# Mutational analysis of a minibinder against RelE

The target is the bacterial addiction module toxin RelE.

Target sequence: MKLNEPRQVIPTTPYKKDLKSIKKQKKDLELLKEILNKLRVDEPLPQNNLDHNLKGSYHTCRECHITPDWLLIYEKIPGKLVLHRTGSHAKLFEKNRK

Starting binder sequence: MKYKGMTEEELLEALRLFLKEMDTDNEEAEKGGEIVEEVIEKAGFDLFEVLMDLVKASDEEAEKIFLEVVKDYQ

Folding the sequences together gives this model.
Amino acid sequence: MKLNEPRQVIPTTPYKKDLKSIKKQKKDLELLKEILNKLRVDEPLPQNNLDHNLKGSYHTCRECHITPDWLLIYEKIPGKLVLHRTGSHAKLFEKNRK
Amino acid sequence: MKYKGMTEEELLEALRLFLKEMDTDNEEAEKGGEIVEEVIEKAGFDLFEVLMDLVKASDEEAEKIFLEVVKDYQ
């Protein structure tokens, strides 16, 4: 069910760093924008975006696939859409690097 | 976050540093990003849409987009 008012999008510092890396890889940022526009209004994502809840330290978050090797980790809170990370699975789940 | 009291050139420098260094741990770039985001919001634009446009654009195009935001604010 879609919302009448889009959620306020809150990009985190890690997400913005990831976004720059995605641009440097020359990935199509329009694909990410399309998914985010659906998430902003609570439009269900197509099944092939594999949207699902995460566990562990990300248990308040969801993950979806922009493309098969391009993930978005996000969190919905009242009125807001928090963007945590975006990129490959390997990159996003290398917790012990920093 | 202060916007007033900054010249147009100072605002462009904040944008340049933010876009150039947004994938680093540069504190001045992070502050530049906060300035850019505040200007977009206070001008009444959708932060998500404008930020995506700035990141997608070439550096020259990003500056043109941001200058239009700055002019529409005041």
């Amino acid at each position: 069910m879609k919302l009448n008012e889009p959620r306020q999008v809150i990009p985190t510092t890690p997400y913005k760093k990831d976004l720059k890396s995605i641009k440097k890889q020359k990935k199509d940022l329009e694909l990410l924008k399309e998914i985010l526009n659906k998430l902003r209004v609570d439009e269900p994502l197509p099944q092939n975006n594999l949207d699902h809840n995460l566990k562990g330290s990300y248990h308040t978050c969801r993950e979806c696939h922009i493309t098969p090797d391009w993930l978005l980790i996000y969190e919905k809170i009242p009125g807001k859409l928090v963007l945590h990370r975006t990129g490959s699975h390997a990159k996003l789940f290398e917790k012990n690097r920093k | 976050m202060k916007y007033k009291g900054m010249t147009e050139e100072e605002l462009l420098e904040a944008l340049r540093l933010f876009l150039k260094e947004m994938d680093t741990d540069n504190e001045e770039a992070e502050k530049g990003g906060e300035i850019v985001e505040e200007v977009i919001e206070k001008a009444g634009f959708d932060l998500f849409e404008v930020l995506m446009d700035l990141v997608k654009a070439s550096d020259e195009e990003a500056e043109k987009i941001f200058l239009e935001v700055v002019k529409d604010y005041q």

All structures and binding outcomes described here are computed, not measured.

## 1. E41->H

Binder E41, in helix 2, only grazes target Q8. Histidine here is predicted to leave binding essentially unchanged. H41 makes no persistent contact, so there was probably little to lose, and the starting sequence remains the working design.

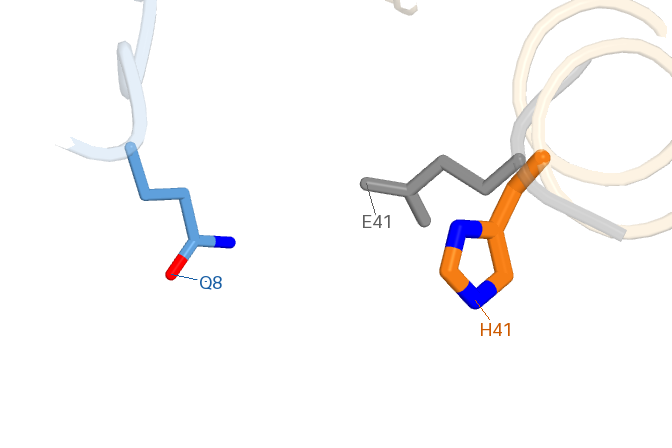
E41->H beside target Q8, with the old side chain in gray, the new one in orange and target residues in blue. Throughout, dashed lines are the polar contacts of just the one model drawn; a bond that most other predictions lack is treated as absent in the text.

## 2. M22->E + F48->L

Binder loop residue M22 lies against target K16 and K20, and F48 in helix 3 rests on target V9, L36 and R40. The pair is predicted to improve binding and becomes the working design. E22 has no lasting target contact, whereas L48 keeps the old partners and adds K33. Leucine may fit this largely nonpolar patch better, although neither mutation is tested alone.

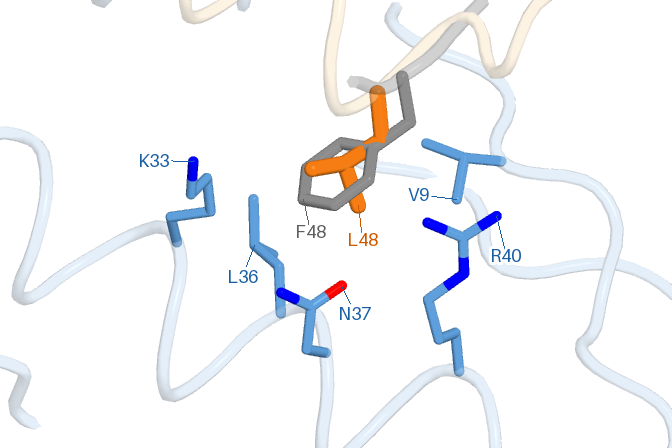
F48->L with target V9, K33, L36, N37 and R40.

## 3. E37->R

In helix 2, binder E37 lies against target K16 and forms a salt bridge with it. The arginine design is predicted to bind worse and is set aside. R37 holds no steady contact, probably because the charge reversal replaces attraction to the lysine with repulsion.

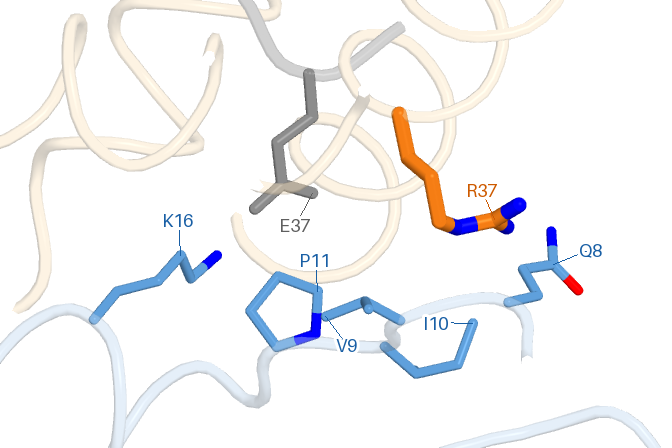
E37->R with target Q8, V9, I10, P11 and K16.

## 4. D46->E

Binder D46, in the loop before helix 3, forms a salt bridge with target R40. Lengthening it is predicted to impair binding severely, and aspartate is kept. The design cannot be placed reliably on the target. Since the charge is conserved, geometry may matter: a short aspartate could position the salt bridge or cap the helix better.

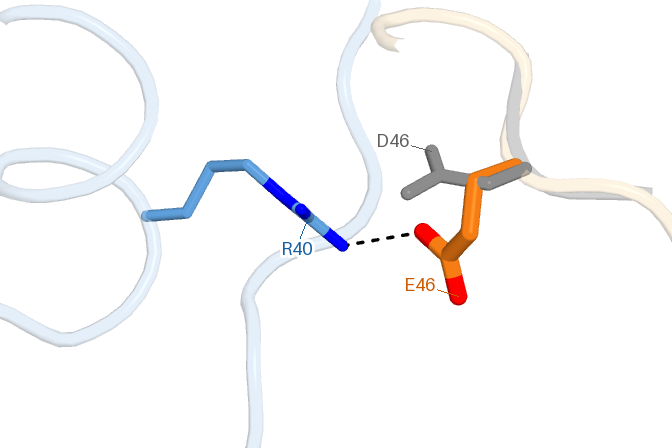
D46->E near target R40.

## 5. L47->Y

Binder L47, early in helix 3, contacts target P11. With tyrosine, the design is predicted to bind worse and is dropped. The binder shifts, Y47 meets target V9 and R40 instead, and the salt bridge from binder D25 to target K17 disappears. The ring may be too bulky for the space beside P11.

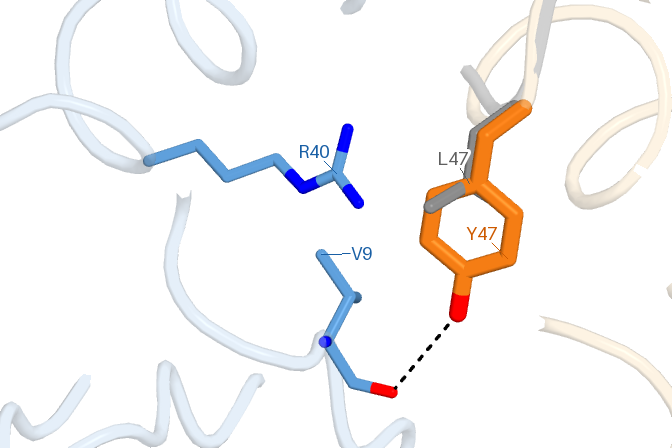
L47->Y with target V9 and R40, the old binder superimposed on the new pose.

## 6. E49->K + M52->Q

In helix 3, binder E49 forms a salt bridge with target K33 and a hydrogen bond with N37, while binder M52 nestles among target L19, L29, L32 and K33. This combination is predicted to impair binding greatly and is discarded. No dependable binding mode emerges. Either like charge facing K33 or a polar amide among the leucines could be responsible.

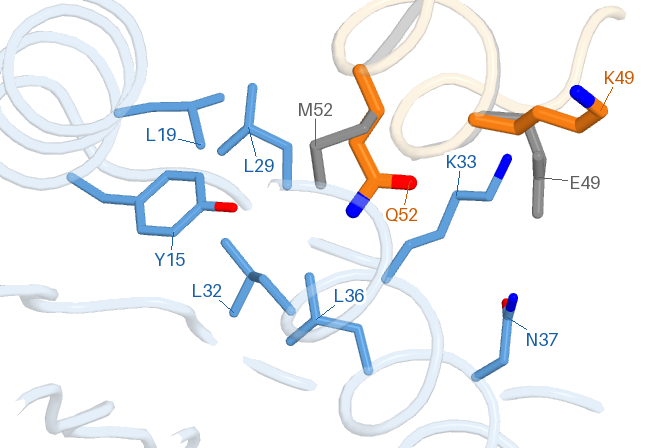
E49->K + M52->Q superimposed on the earlier design's pose, with target Y15, L19, L29, L32, K33, L36 and N37.

## 7. E37->D + K56->N

Binder E37 pairs with target K16; binder K56, in helix 3, touches target L29 and forms a salt bridge with target E30. The resulting design is predicted to bind better and takes over as the working design. D37 preserves its salt bridge, while N56 keeps L29 and trades E30 for a backbone hydrogen bond with target K23. Binder G33 and E41 gain hydrogen bonds to target K16 and Q8, respectively. Shorter side chains may allow a closer fit, but their contributions cannot be separated.

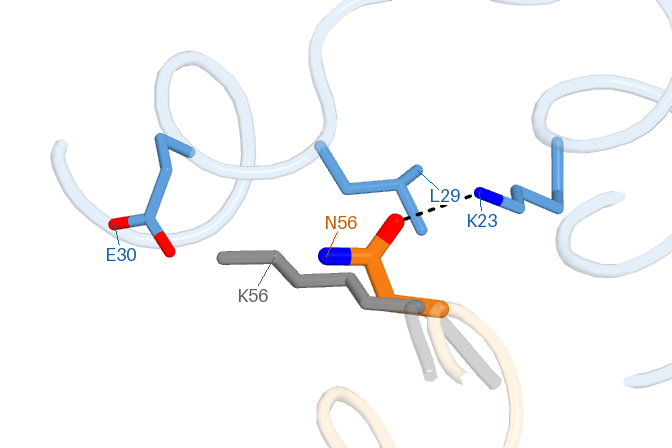
K56->N with target K23, L29 and E30.

## 8. F18->R

Binder F18, in helix 1, leans on target K16 and makes a backbone hydrogen bond with target K20. Arginine is predicted to impair binding sharply, so phenylalanine stays. The placement of the binder becomes uncertain. A positive charge is probably unwelcome among these lysines, and losing the ring may also loosen the binder's own packing.

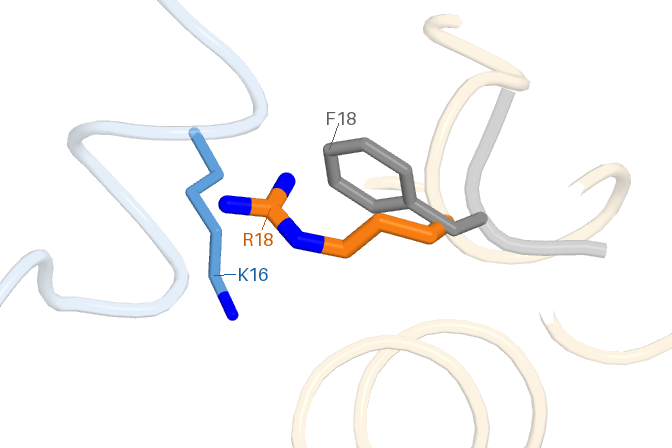
F18->R superimposed on the earlier design's pose, beside target K16.

## 9. D25->E + D46->A

Binder loop residues D25 and D46 form salt bridges with target K17 and R40, respectively. The double mutant is predicted to bind far worse and is not retained. It has no reliable bound arrangement. Alanine cannot pair with R40, and design 4 suggests that position 46 is sensitive, although D25->E may contribute too.

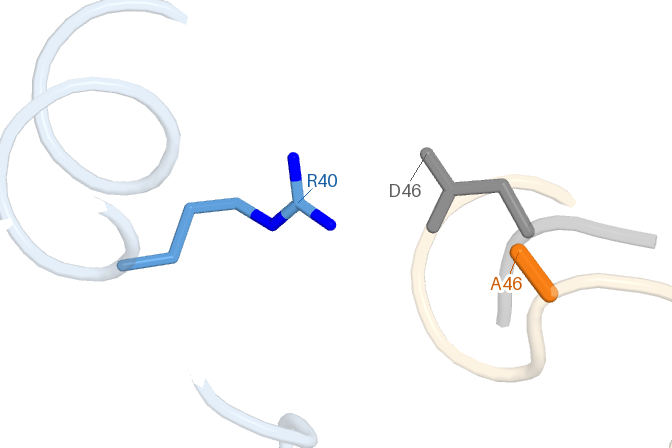
D46->A near target R40.

## 10. L47->V + M52->Y

Binder L47 sits on target P11, and binder M52 reaches target L19, L29, L32 and K33. Together, the mutations are predicted to impair binding, and the working design stands. V47 still touches P11, while Y52 loses L19 and picks up target E30. Tyrosine may settle less well among the leucines, though the smaller valine could share the cost.

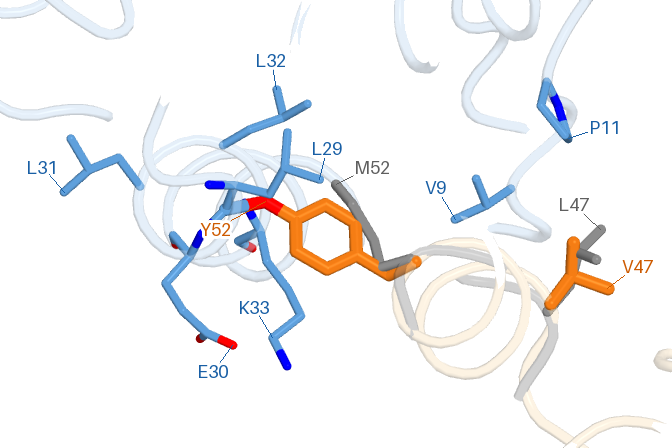
L47->V + M52->Y with target V9, P11, L29, E30, L31, L32 and K33.

## 11. T24->A

Binder loop residue T24 brushes target K17. Truncation is predicted to make little difference to binding and is not carried forward. A24 is equally peripheral, suggesting that the threonine hydroxyl contributes little.

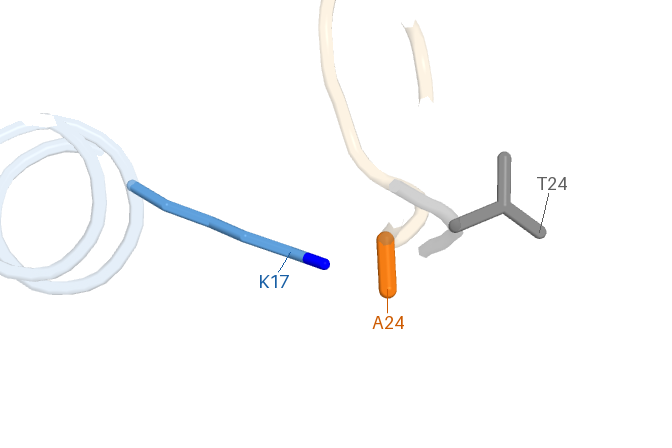
T24->A beside target K17.

## 12. L51->F + V55->Y

Along helix 3, binder L51 contacts target P11 and K16, and binder V55 contacts target L19 and K23. The aromatic pair is predicted to bind much worse and is rejected. No convincing complex is obtained. Larger rings on neighboring helical turns may crowd the interface, though either alone might account for the loss.

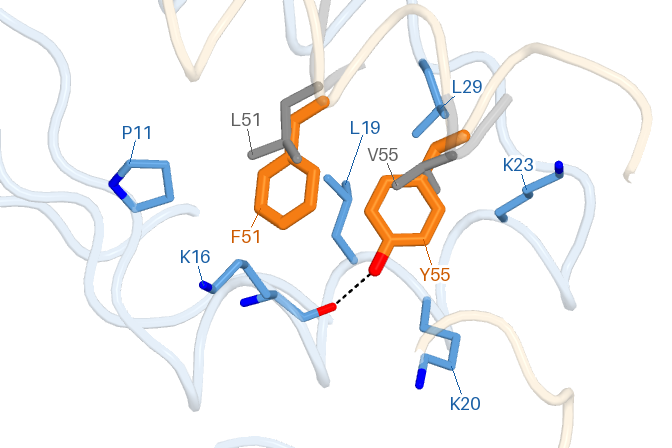
L51->F + V55->Y with target P11, K16, L19, K20, K23 and L29.

## 13. D37->E + L48->P

Binder D37 forms a salt bridge with target K16, while binder L48 covers target V9, L36 and R40. This design is predicted to bind about equally well and is not adopted. It docks differently: E37 touches target V9 and hydrogen-bonds to its backbone, and P48 meets target K33, L36, N37 and R40. Proline may be tolerated because it falls in the first turn of the helix, but the altered pose limits the comparison.

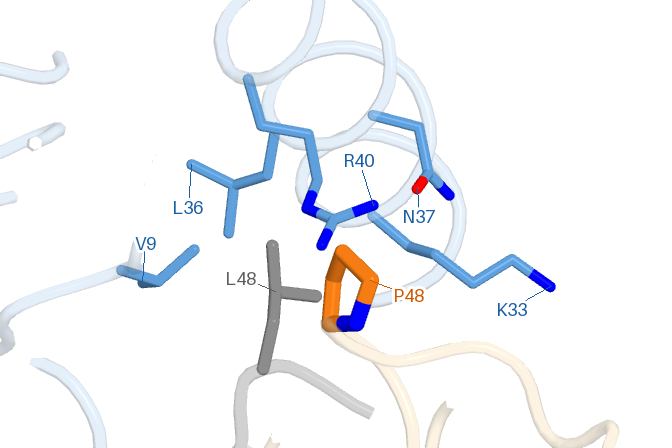
L48->P with target V9, K33, L36, N37 and R40.

## 14. K20->V + E30->L

The binder's loop residue K20 makes a backbone hydrogen bond with the target's K20, and binder E30 in helix 2 rests against target T13. These mutations are predicted to impair binding and are left behind. V20 only skims target K20, and L30 scarcely reaches target T13 and K17. The weakened contacts, or the loss of an acid near target lysines, may explain the decline.

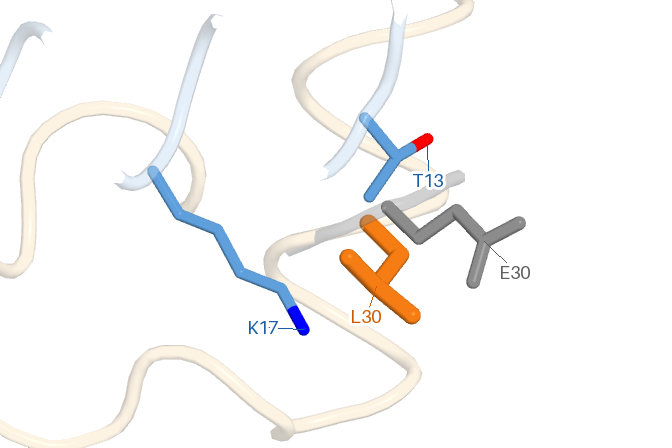
E30->L with target T13 and K17.

## 15. M52->I

Binder M52 occupies the patch formed by target L19, L29, L32 and K33. Isoleucine is predicted to improve binding, giving a new working design. I52 touches the same residues. Nearby, binder E49 regains its hydrogen bond to target N37, and binder D53 forms a salt bridge with target K33, though it also approaches the like-charged target E30. The compact, less flexible side chain may seat helix 3 more snugly.

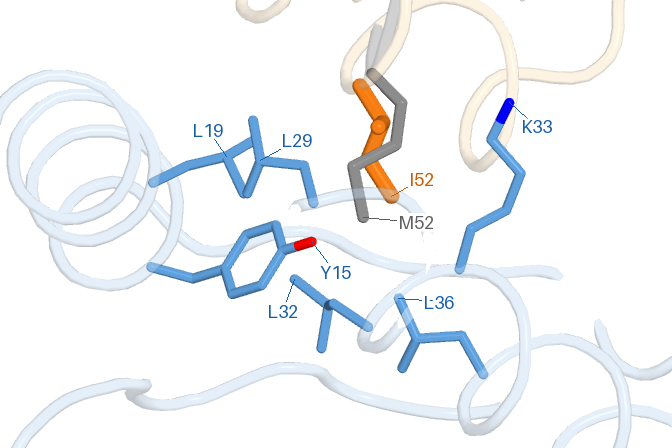
M52->I with target Y15, L19, L29, L32, K33 and L36.

## 16. E34->L

Binder E34, in helix 2, has only a glancing contact with target K16. Leucine is predicted to have no appreciable effect on binding, and glutamate is retained. L34 is just as marginal, so this position probably contributes little.

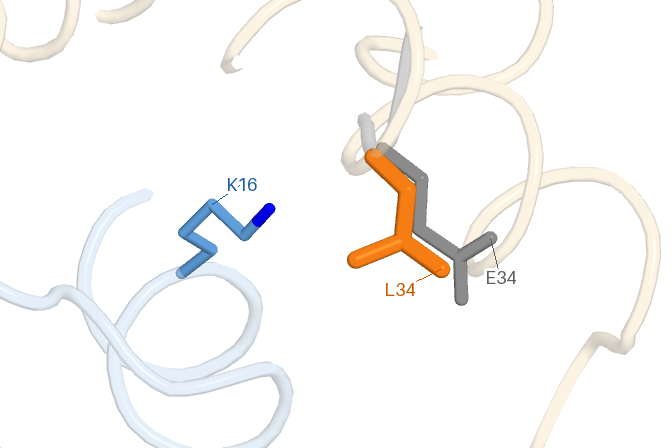
E34->L beside target K16.

## Final design and target preferences

Design 15 is the best overall, carrying M22->E + E37->D + F48->L + M52->I + K56->N. It is predicted to bind far better than the starting binder, and its interface is modelled with confidence.

Final binder sequence: MKYKGMTEEELLEALRLFLKEEDTDNEEAEKGGEIVDEVIEKAGFDLLEVLIDLVNASDEEAEKIFLEVVKDYQ

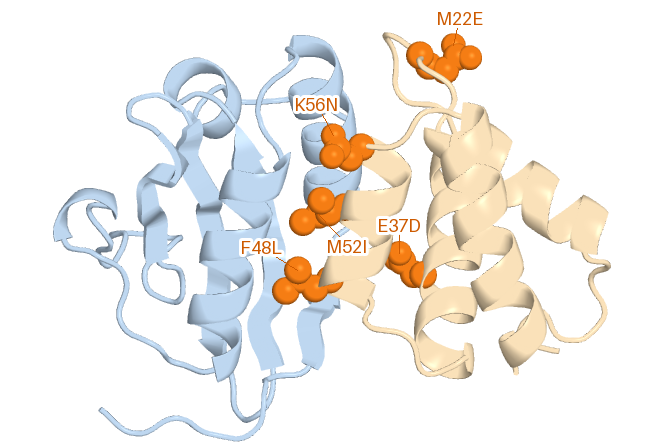
The final complex, with the target in pale blue, the binder in pale orange and side chains that differ from the start as orange spheres.

The predictions favor a binder with a medium-sized aliphatic face on helix 3. Binder L47, L48, L51, I52 and V55 cover target V9, P11, L19, L29, L32 and L36, with isoleucine the best residue tried at position 52. Binder F18 lies against target K16, and N56 offers a small polar contact at target K23.

Around this face, the predictions favor acids opposite the target's basic residues: binder D37 at target K16, D46 at R40, E49 and D53 at K33, D25 at K17, and E21 and D23 at K24. Position 46 appears to need aspartate specifically, whereas binder positions 24, 34 and 41 tolerate the substitutions tried.

The predictions disfavor arginine at binder positions 18 and 37 and tyrosine at 47. With less certainty, because these mutations come only in pairs, they also argue against lysine at 49, glutamine or tyrosine at 52, and aromatic rings at 51 and 55.